# Supplementary Note: Nanobody Mutations at the ExbD Interface

The target was the biopolymer transporter ExbD from *Candidatus* Rokubacteria bacterium, possibly a single domain of it. ExbD proteins belong to inner-membrane complexes that use the proton gradient to power transport.

Target sequence: MEERLVLTVTRERRLYLNDREVGLGTLETALRRMLGGRADKTLYLKADAGLTYGDVIDTMDRVRRAGVERLGMVTAPESLRGR

The binder was a nanobody (VHH) of 121 residues, numbered sequentially along the chain rather than by an antibody scheme.

Starting design: QVQLVESGGGLVQAGGSLRLSCAASGFTLSDALAHWYRQAPGKEREWVAAIFIGKNKTHYADSVKGRFTISRDNAKNTVYLQMNSLKPEDTAVYYCNVWELRGGMIIGEYWGQGTQVTVSA

Predicted starting complex, target first:
């Protein structure tokens, strides 16, 4: 049973894959490694409510390039929620 | 098959305006997250604007706020970028990008081929 893969973006714009801090420049490589052994390629994003769309869009682009097939919002600014 | 086709690019003088269109086929935009990106020669592609089509909620990069407006026409299955007060630094290939949403999850992604915008001094 695979654990959920969670990417956290803090108020200070620091990034965590589960409990491990990663840099924006290394995020894609780190995600590819974690996804490579998974059947479920879902990532959950926890972004601080005070962040803007512009603050997180580059992170979301890198997530998509890494091969994430489904991206869900666990906590996120209202600006990132669709209907 | 899904297609996004951009149009409306061209050559315009600084201070001028252009309206870009992104027409979708094979996919209904009614509940999607649409974006415009641009890429100038020798630079990385950058995000310009976004619209949550279902809510008509818009977001802009700081460099274009107040000058550019993203919008949609659901009847025509089309997203637009109205670009006013154009500057030479706005010169780029502009790309339409759409994320398919289902229950708040991003489950798919589509790109257009791009349209060239050139702003002369």
């Amino acid at each position: 049973m695979e654990e959920r893969l969670v990417l956290t973006v803090t108020r200070e714009r620091r990034l965590y894959l589960n409990d491990r801090e990663v840099g924006l420049g290394t995020l894609e490589t780190a995600l590819r490694r974690m996804l490579g052994g998974r059947a479920d390629k879902t990532l959950y994003l926890k972004a601080d409510a005070g962040l803007t769309y512009g603050d997180v869009i580059d992170t979301m682009d890198r997530v998509r390039r890494a091969g994430v097939e489904r991206l869900g919002m666990v906590t996120a600014p209202e600006s990132l929620r669709g209907r | 098959q899904v297609q996004l086709v951009e149009s409306g690019g061209g050559l315009v003088q600084a201070g001028g305006s252009l309206r870009l269109s992104c027409a979708a086929s094979g996919f209904t935009l009614s509940d999607a997250l649409a974006h415009w990106y641009r890429q100038a020669p020798g630079k990385e592609r950058e995000w310009v604007a976004a619209i949550f089509i279902g809510k008509n909620k818009t977001h802009y990069a700081d460099s274009v706020k107040g000058r550019f407006t993203i919008s949609r026409d659901n009847a025509k299955n089309t997203v637009y970028l109205q670009m006013n007060s154009l500057k030479p630094e706005d010169t780029a290939v502009y790309y339409c990008n759409v994320w398919e949403l289902r229950g708040g999850m991003i489950i798919g992604e589509y790109w257009g081929q791009g349209t060239q915008v050139t702003v002369s001094a």

All poses and binding outcomes described here were computed by structure prediction; none was measured.

In the starting model, the nanobody sat on a target helix (Tyr53, Gly54, Ile57, Met60, Asp61), a strand (Arg70 to Met73) and the loop around Arg81 to Arg83. Target Tyr53 was the hub, touched by binder Leu33, His35, Trp47, Ala50, Phe52 and His59. Binder Trp99 covered target Ile57 and Met60. Further along CDR3, binder Met105 and Ile106 lay against the target strand, and Ile106 also paired with target Leu71 through a backbone-to-backbone hydrogen bond. Each trial below changed the current lead, which at first was this design.

## Trial 1: Phe52 to Gly

Introduced into the binder, Phe52 to Gly gave a predicted affinity that was severely compromised, and the starting design remained the current lead. Phe52, in CDR2, had packed against target Tyr53, Leu80, Arg81 and Gly82. Glycine kept only a faint contact with Gly82, and binder Leu33 also lost its packing on Tyr53. The likely reason is the loss of a large aromatic surface.

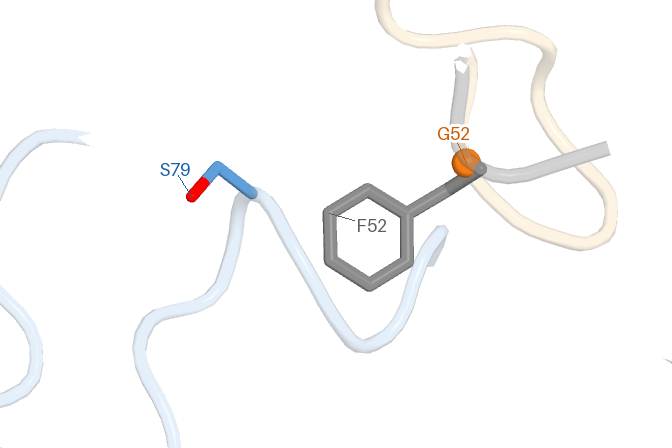
Close-up of Phe52 to Gly, with the old binder laid onto the new pose: old side chain gray, new one orange, target Ser79 blue. In every panel, a dashed line is a polar contact in that particular model; the text follows the consensus of the predictions, so the two can differ.

## Trial 2: Gly54 to Leu

In simulations of the complex with the target, the Gly54 to Leu variant was predicted to bind about as favorably as the current lead, which was kept. Binder Gly54, in CDR2, had no steady contact with the target, and neither did the leucine that replaced it. A greasy side chain that finds no partner would be expected to change little.

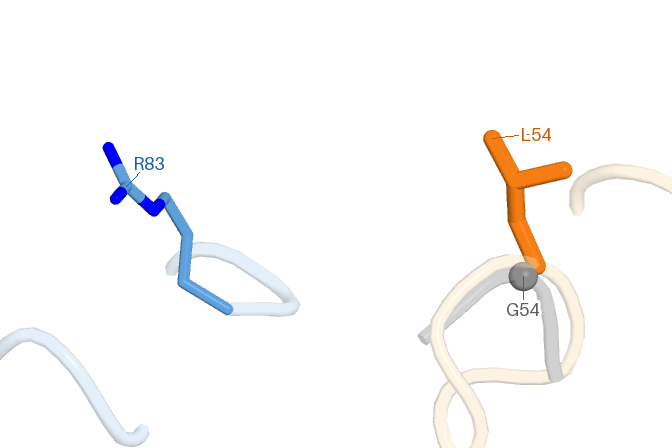
Close-up of Gly54 to Leu, with target Arg83 drawn.

## Trial 3: Phe52 to His and Gly104 to Ile

If the pair Phe52 to His and Gly104 to Ile were tested, it would be predicted to come out ahead of the current lead; both mutations were carried forward. His52 only grazed target Leu80, giving up most of the phenylalanine's packing, and binder Leu33 again loosened from Tyr53. In CDR3, Gly104 had only brushed target Leu71, whereas Ile104 packed on Met73 and formed a backbone-to-backbone hydrogen bond with it. The new hydrophobic contact may have outweighed the losses, but the two mutations were not separated.

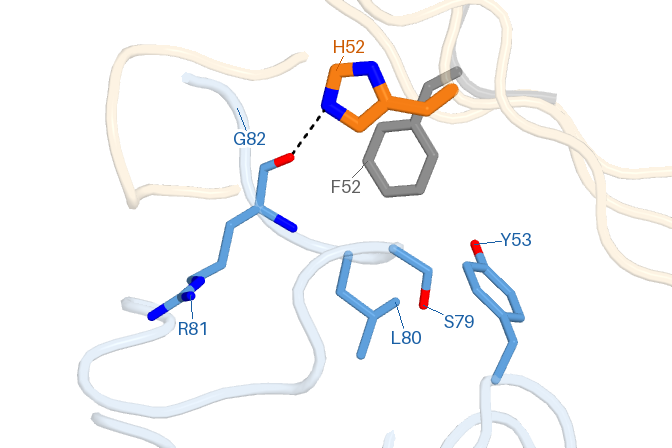
Close-up of Phe52 to His, with target Tyr53, Ser79, Leu80, Arg81 and Gly82 drawn.

## Trial 4: Leu33 to Ile

Predicted binding affinity following Leu33 to Ile turned out lower, so the mutation was dropped. Leu33, in CDR1, had lightly touched target Tyr53 and Leu80; isoleucine packed on Leu80 but no longer reached Tyr53. Elsewhere, binder Tyr37 and His59 gained hydrogen bonds to target Arg64 and Ser79, and Trp99 packed on Arg64. These contacts do not explain the decline, since most of the changes looked favorable.

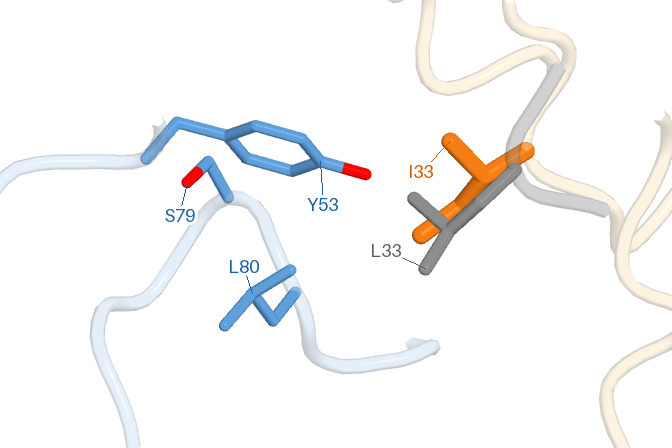
Close-up of Leu33 to Ile, with target Tyr53, Ser79 and Leu80 drawn.

## Trial 5: Ala50 to Met

Next to the current lead, the Ala50 to Met variant was predicted to bind the target about equally well, and it was not adopted. Ala50, in CDR2, packed on target Tyr53, and so did methionine. Both side chains are nonpolar, which probably suits the face of the tyrosine. Binder Trp99 also gained packing on target Arg64, with no visible benefit to the prediction.

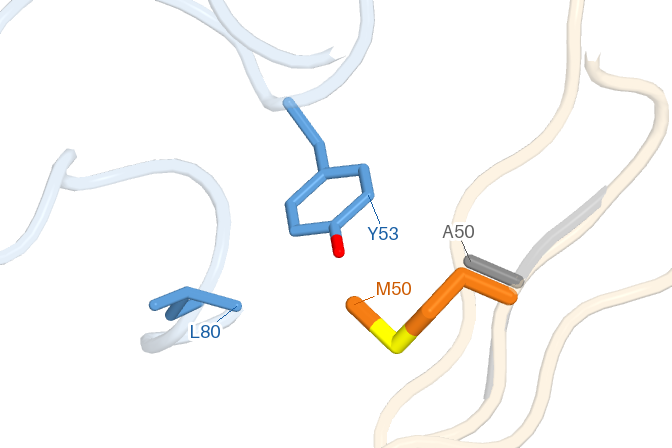
Close-up of Ala50 to Met, with target Tyr53 and Leu80 drawn.

## Trial 6: Lys57 to Asn

Introduced into the binder, Lys57 to Asn gave a predicted affinity that was essentially conserved, and the current lead stayed in place. Lys57, in CDR2, had bonded to the backbone of target Glu78 in the starting model, but had no steady contact in the current lead. Asparagine packed on target Gly82. The lysine's charge therefore seemed dispensable here, and the small new contact added nothing detectable.

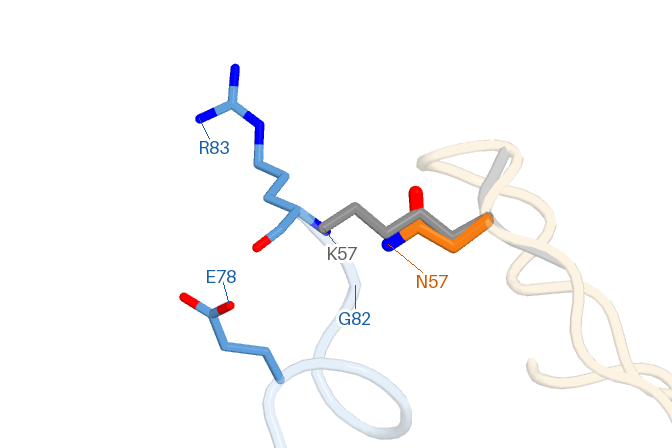
Close-up of Lys57 to Asn, with target Glu78, Gly82 and Arg83 drawn.

## Trial 7: Leu33 to Thr

In simulations of the complex with the target, the Leu33 to Thr variant was predicted to bind less favorably than the current lead, which was retained. Threonine kept a light touch on target Tyr53 but lost the one leucine had made with Leu80. Threonine is smaller and more polar than leucine, a plausible handicap beside these two residues.

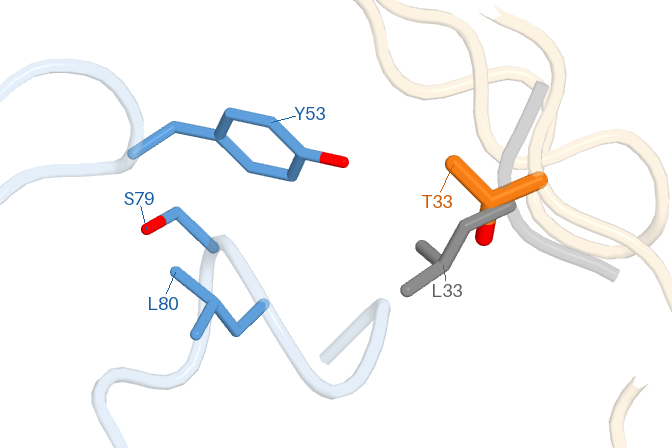
Close-up of Leu33 to Thr, with target Tyr53, Ser79 and Leu80 drawn.

## Trial 8: Leu33 to Met, His59 to Thr, Ile104 to Leu and Ile107 to Lys

If these four mutations were tested together, they would be expected to come out far behind the current lead, and none was kept. Met33 packed on target Tyr53 and Leu80, more fully than leucine had. Leu104 preserved both the packing on Met73 and the backbone pairing. Thr59 still met Tyr53 but lost His59's packing on Ser79, while Lys107 lightly touched target Glu69 and Arg70. Placing lysine near Arg70 may have been unfavorable because both carry positive charge, but the group cannot be untangled.

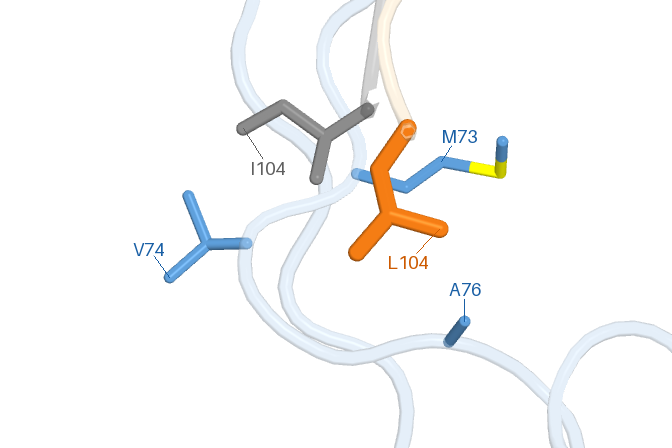
Close-up of Ile104 to Leu, with target Met73, Val74 and Ala76 drawn.

## Trial 9: Leu101 to Ile

Predicted binding affinity following Leu101 to Ile turned out roughly unchanged, and the current lead stood. Leu101, in CDR3, had only grazed target Met73, and isoleucine made no steady contact. Losing so slight a touch would be expected to cost little.

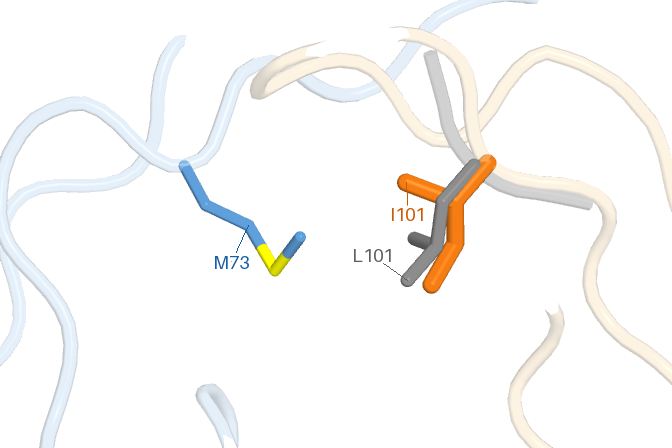
Close-up of Leu101 to Ile, with target Met73 drawn.

## Trial 10: Ile104 to Lys

Next to the current lead, the Ile104 to Lys variant was predicted to bind the target about equally well; isoleucine was retained. Lysine gave up the side-chain packing on target Met73 but kept the backbone-to-backbone hydrogen bond with it. That surviving bond may be why a charged residue was tolerated.

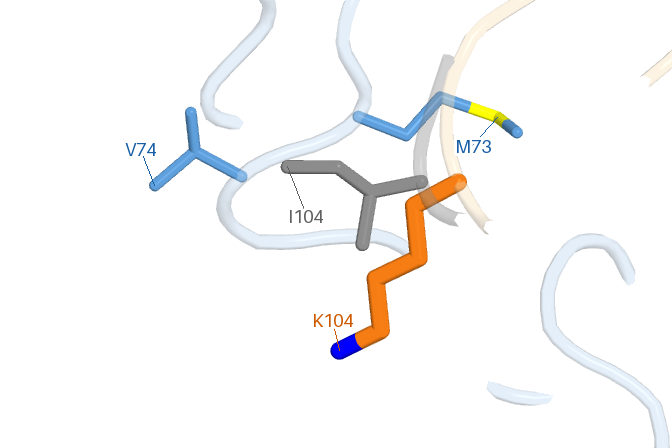
Close-up of Ile104 to Lys, with target Met73 and Val74 drawn.

## Trial 11: His59 to Val

Introduced into the binder, His59 to Val gave a predicted affinity that was compromised, so histidine stayed. Both side chains packed on target Tyr53 and Ser79, and the listed contacts therefore do not account for the loss. One possible reason is that valine lacks histidine's aromatic ring and polarity.

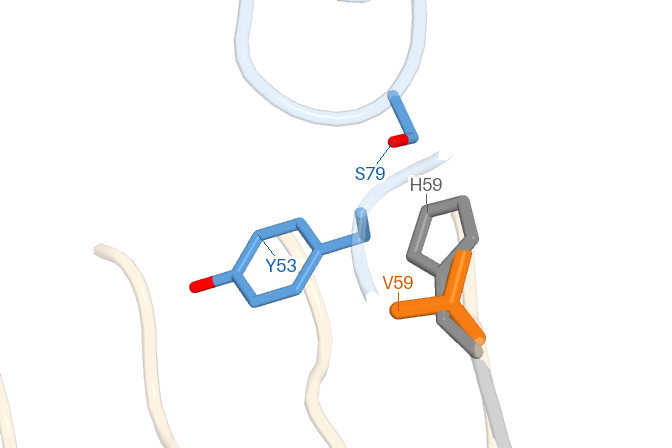
Close-up of His59 to Val, with target Tyr53 and Ser79 drawn.

## Trial 12: Leu33 to Trp, Trp99 to Tyr, Met105 to His and Gly108 to Tyr

In simulations of the complex with the target, this four-mutation variant was predicted to bind far less favorably than the current lead, which was unchanged. Trp33 gained packing on target Tyr53 and Leu80 and a hydrogen bond to the backbone of Leu80. CDR3 fared differently: Tyr99 lost contact with Ile57, His105 only brushed Leu71 and Gly72, Tyr108 found no steady partner, and binder Ile106 no longer packed on Met73. The loss of hydrophobic CDR3 contact probably mattered, though no single mutation can be blamed.

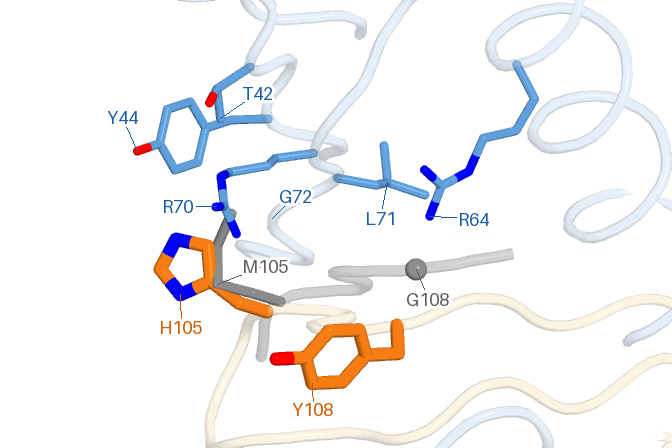
Close-up of Met105 to His and Gly108 to Tyr, with target Thr42, Tyr44, Arg64, Arg70, Leu71 and Gly72 drawn.

## Trial 13: Asp31 to Gly, Lys57 to Ser, Ile107 to Thr and Glu109 to Gln

If these four mutations were tested together, they would be predicted to come out ahead of the current lead, and all four were carried forward. Positions 31 and 57 had no steady contact before or after. Thr107 lightly touched target Arg64 and Glu69. Glu109 had formed a salt bridge with target Arg64 while sitting close to the like-charged Asp61; Gln109 kept the packing on Arg64 without the charge. Relief of repulsion from Asp61 may have helped, but the set was never split.

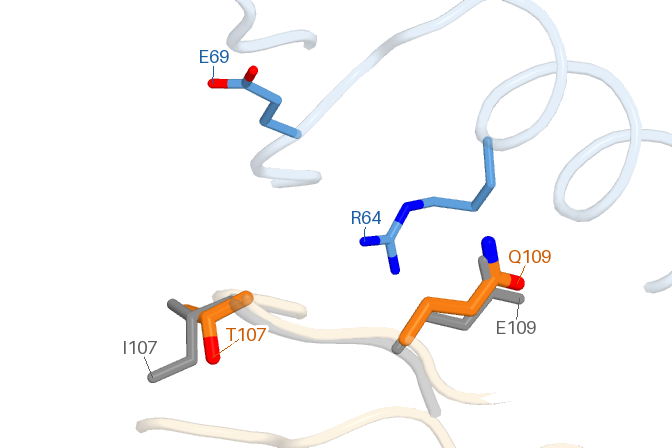
Close-up of Glu109 to Gln and Ile107 to Thr, with target Arg64 and Glu69 drawn.

## Trial 14: Gly54 to Trp, His59 to Gln, Ile106 to Met and Gly108 to Ala

Predicted binding affinity following these four mutations turned out much lower, and all were discarded. Trp54 packed on target Gly82, Gln59 held the contacts with Tyr53 and Ser79, and Met106 kept its backbone bond to Leu71 while adding contact with Met60. Ala108 still only grazed Arg64. However, binder Trp99 lost its packing on target Ile57 and Met60, a sizeable aromatic contact whose absence may explain part of the drop.

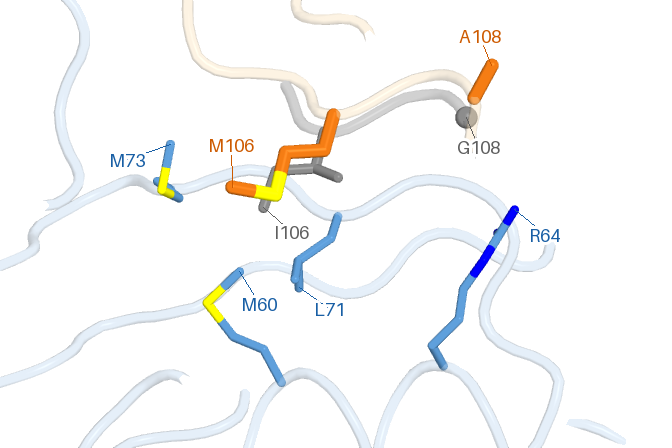
Close-up of Ile106 to Met and Gly108 to Ala, with target Met60, Arg64, Leu71 and Met73 drawn.

## Trial 15: Leu33 to Ile and Ile104 to Gly

Next to the current lead, the variant with Leu33 to Ile and Ile104 to Gly was predicted to bind the target worse, and neither mutation was kept. Gly104 merely brushed target Met73, losing both the packing and the backbone bond, and binder Ile106 also left Met73. Ile33 barely met Tyr53. Glycine has no side chain to bury, a likely cost, but Leu33 to Ile had already looked harmful alone, so the blame is shared.

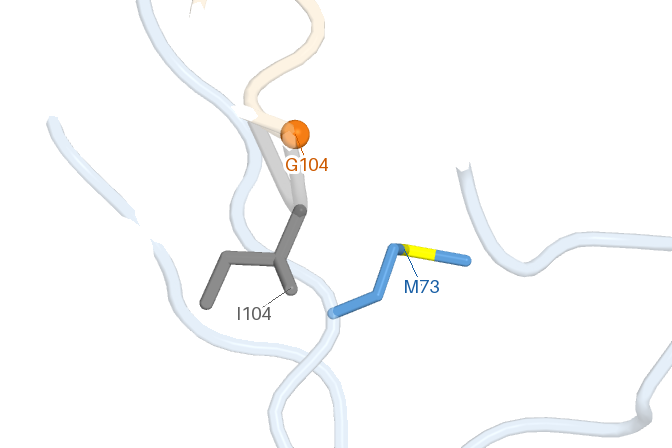
Close-up of Ile104 to Gly, with target Met73 drawn.

## Trial 16: Ala50 to Leu, Gly103 to Ser, Met105 to Leu and Ile106 to Arg

Introduced into the binder, these four mutations gave a predicted affinity that was severely compromised, and the current lead was kept. The model did not settle on a reliable binding arrangement, so there were no new contacts to interpret. Previously, Met105 had packed on target Arg70, Leu71 and Gly72, and Ile106 on Leu71 and Met73. Putting a charged arginine where isoleucine had met hydrophobic residues is a plausible contributor, not an isolated cause.

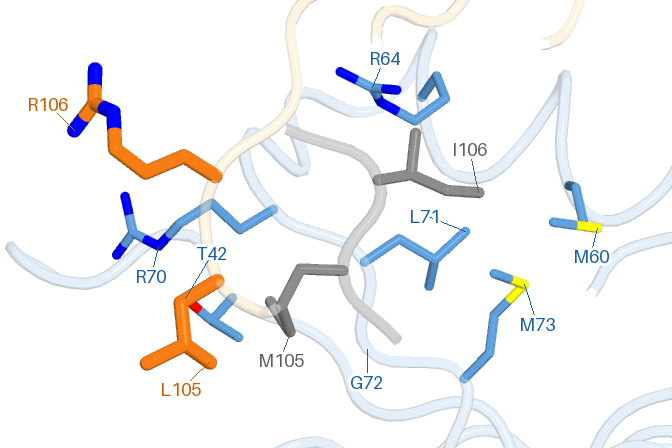
Close-up of Ile106 to Arg and Met105 to Leu, laid onto the earlier design's pose, with target Thr42, Met60, Arg64, Arg70, Leu71, Gly72 and Met73 drawn.

## Trial 17: Gly108 to Arg

In simulations of the complex with the target, the Gly108 to Arg variant was predicted to bind more favorably than the current lead and replaced it. Arg108 itself only grazed target Arg64, as glycine had. Nearby, binder Trp99 gained packing on Arg64, and the backbone of Thr107 formed a hydrogen bond to it. These neighboring gains may have contributed; the arginine's own contact does not explain the result, since two like charges would not be expected to attract.

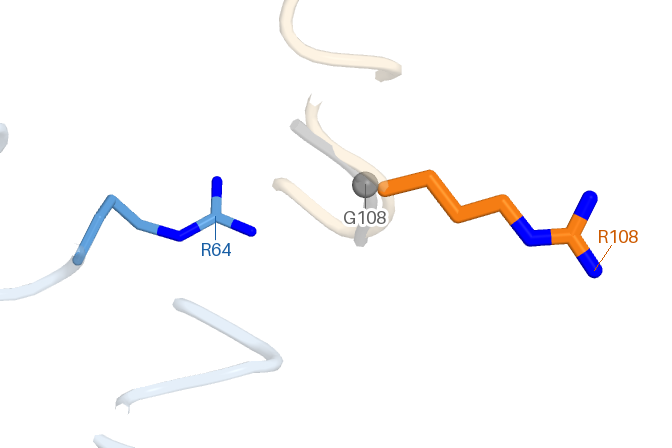
Close-up of Gly108 to Arg, with target Arg64 drawn.

## Final design

The variant from trial 17 was the overall best, with a predicted affinity far better than that of the starting design. It carried Asp31 to Gly, Phe52 to His, Lys57 to Ser, Gly104 to Ile, Ile107 to Thr, Gly108 to Arg and Glu109 to Gln.

Final sequence: QVQLVESGGGLVQAGGSLRLSCAASGFTLSGALAHWYRQAPGKEREWVAAIHIGKNSTHYADSVKGRFTISRDNAKNTVYLQMNSLKPEDTAVYYCNVWELRGIMITRQYWGQGTQVTVSA

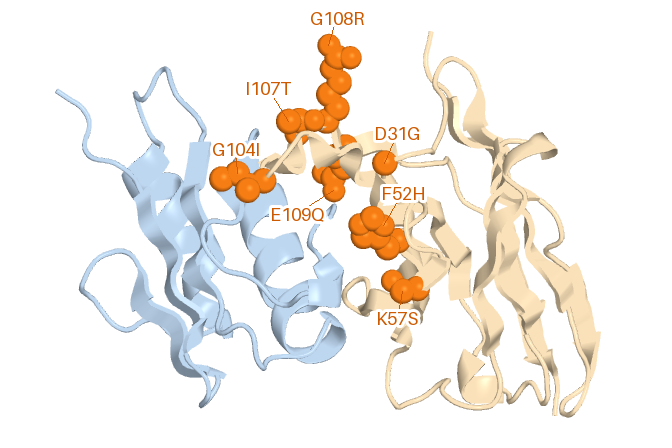
The whole final complex, with the target pale blue, the binder pale orange, and side chains that differ from the start shown as orange spheres.

## What this target wants from a binder

The predictions favored a binder that surrounds target Tyr53 and lays a hydrophobic CDR3 along the strand from Arg70 to Met73. Around Tyr53, they favored keeping Leu33, since isoleucine and threonine each looked worse alone, and His59, since valine did too. Position 50 accepted alanine or methionine. At position 52, glycine was strongly disfavored; histidine appeared in the best design, but its benefit was never separated from that of Ile104.

In CDR3, the predictions favored a residue at 104 that preserves the backbone pairing with target Met73: isoleucine and lysine performed alike, while glycine lost the pairing in a poorer double mutant. Trp99, Met105 and Ile106 supplied broad contact with the helix and strand. Replacing them coincided with large losses, but always alongside other mutations, so retaining them is prudent rather than proven.

Near target Asp61 and Arg64, the best design used uncharged Gln109 and Thr107 with Arg108. Only the arginine was supported on its own, and its charge does not explain why. Positions 54, 57 and 101 tolerated single mutations with little predicted effect, making them poor places to seek large gains. Above all, the predictions warned against stripping position 52 down to glycine and against altering several contact residues at once.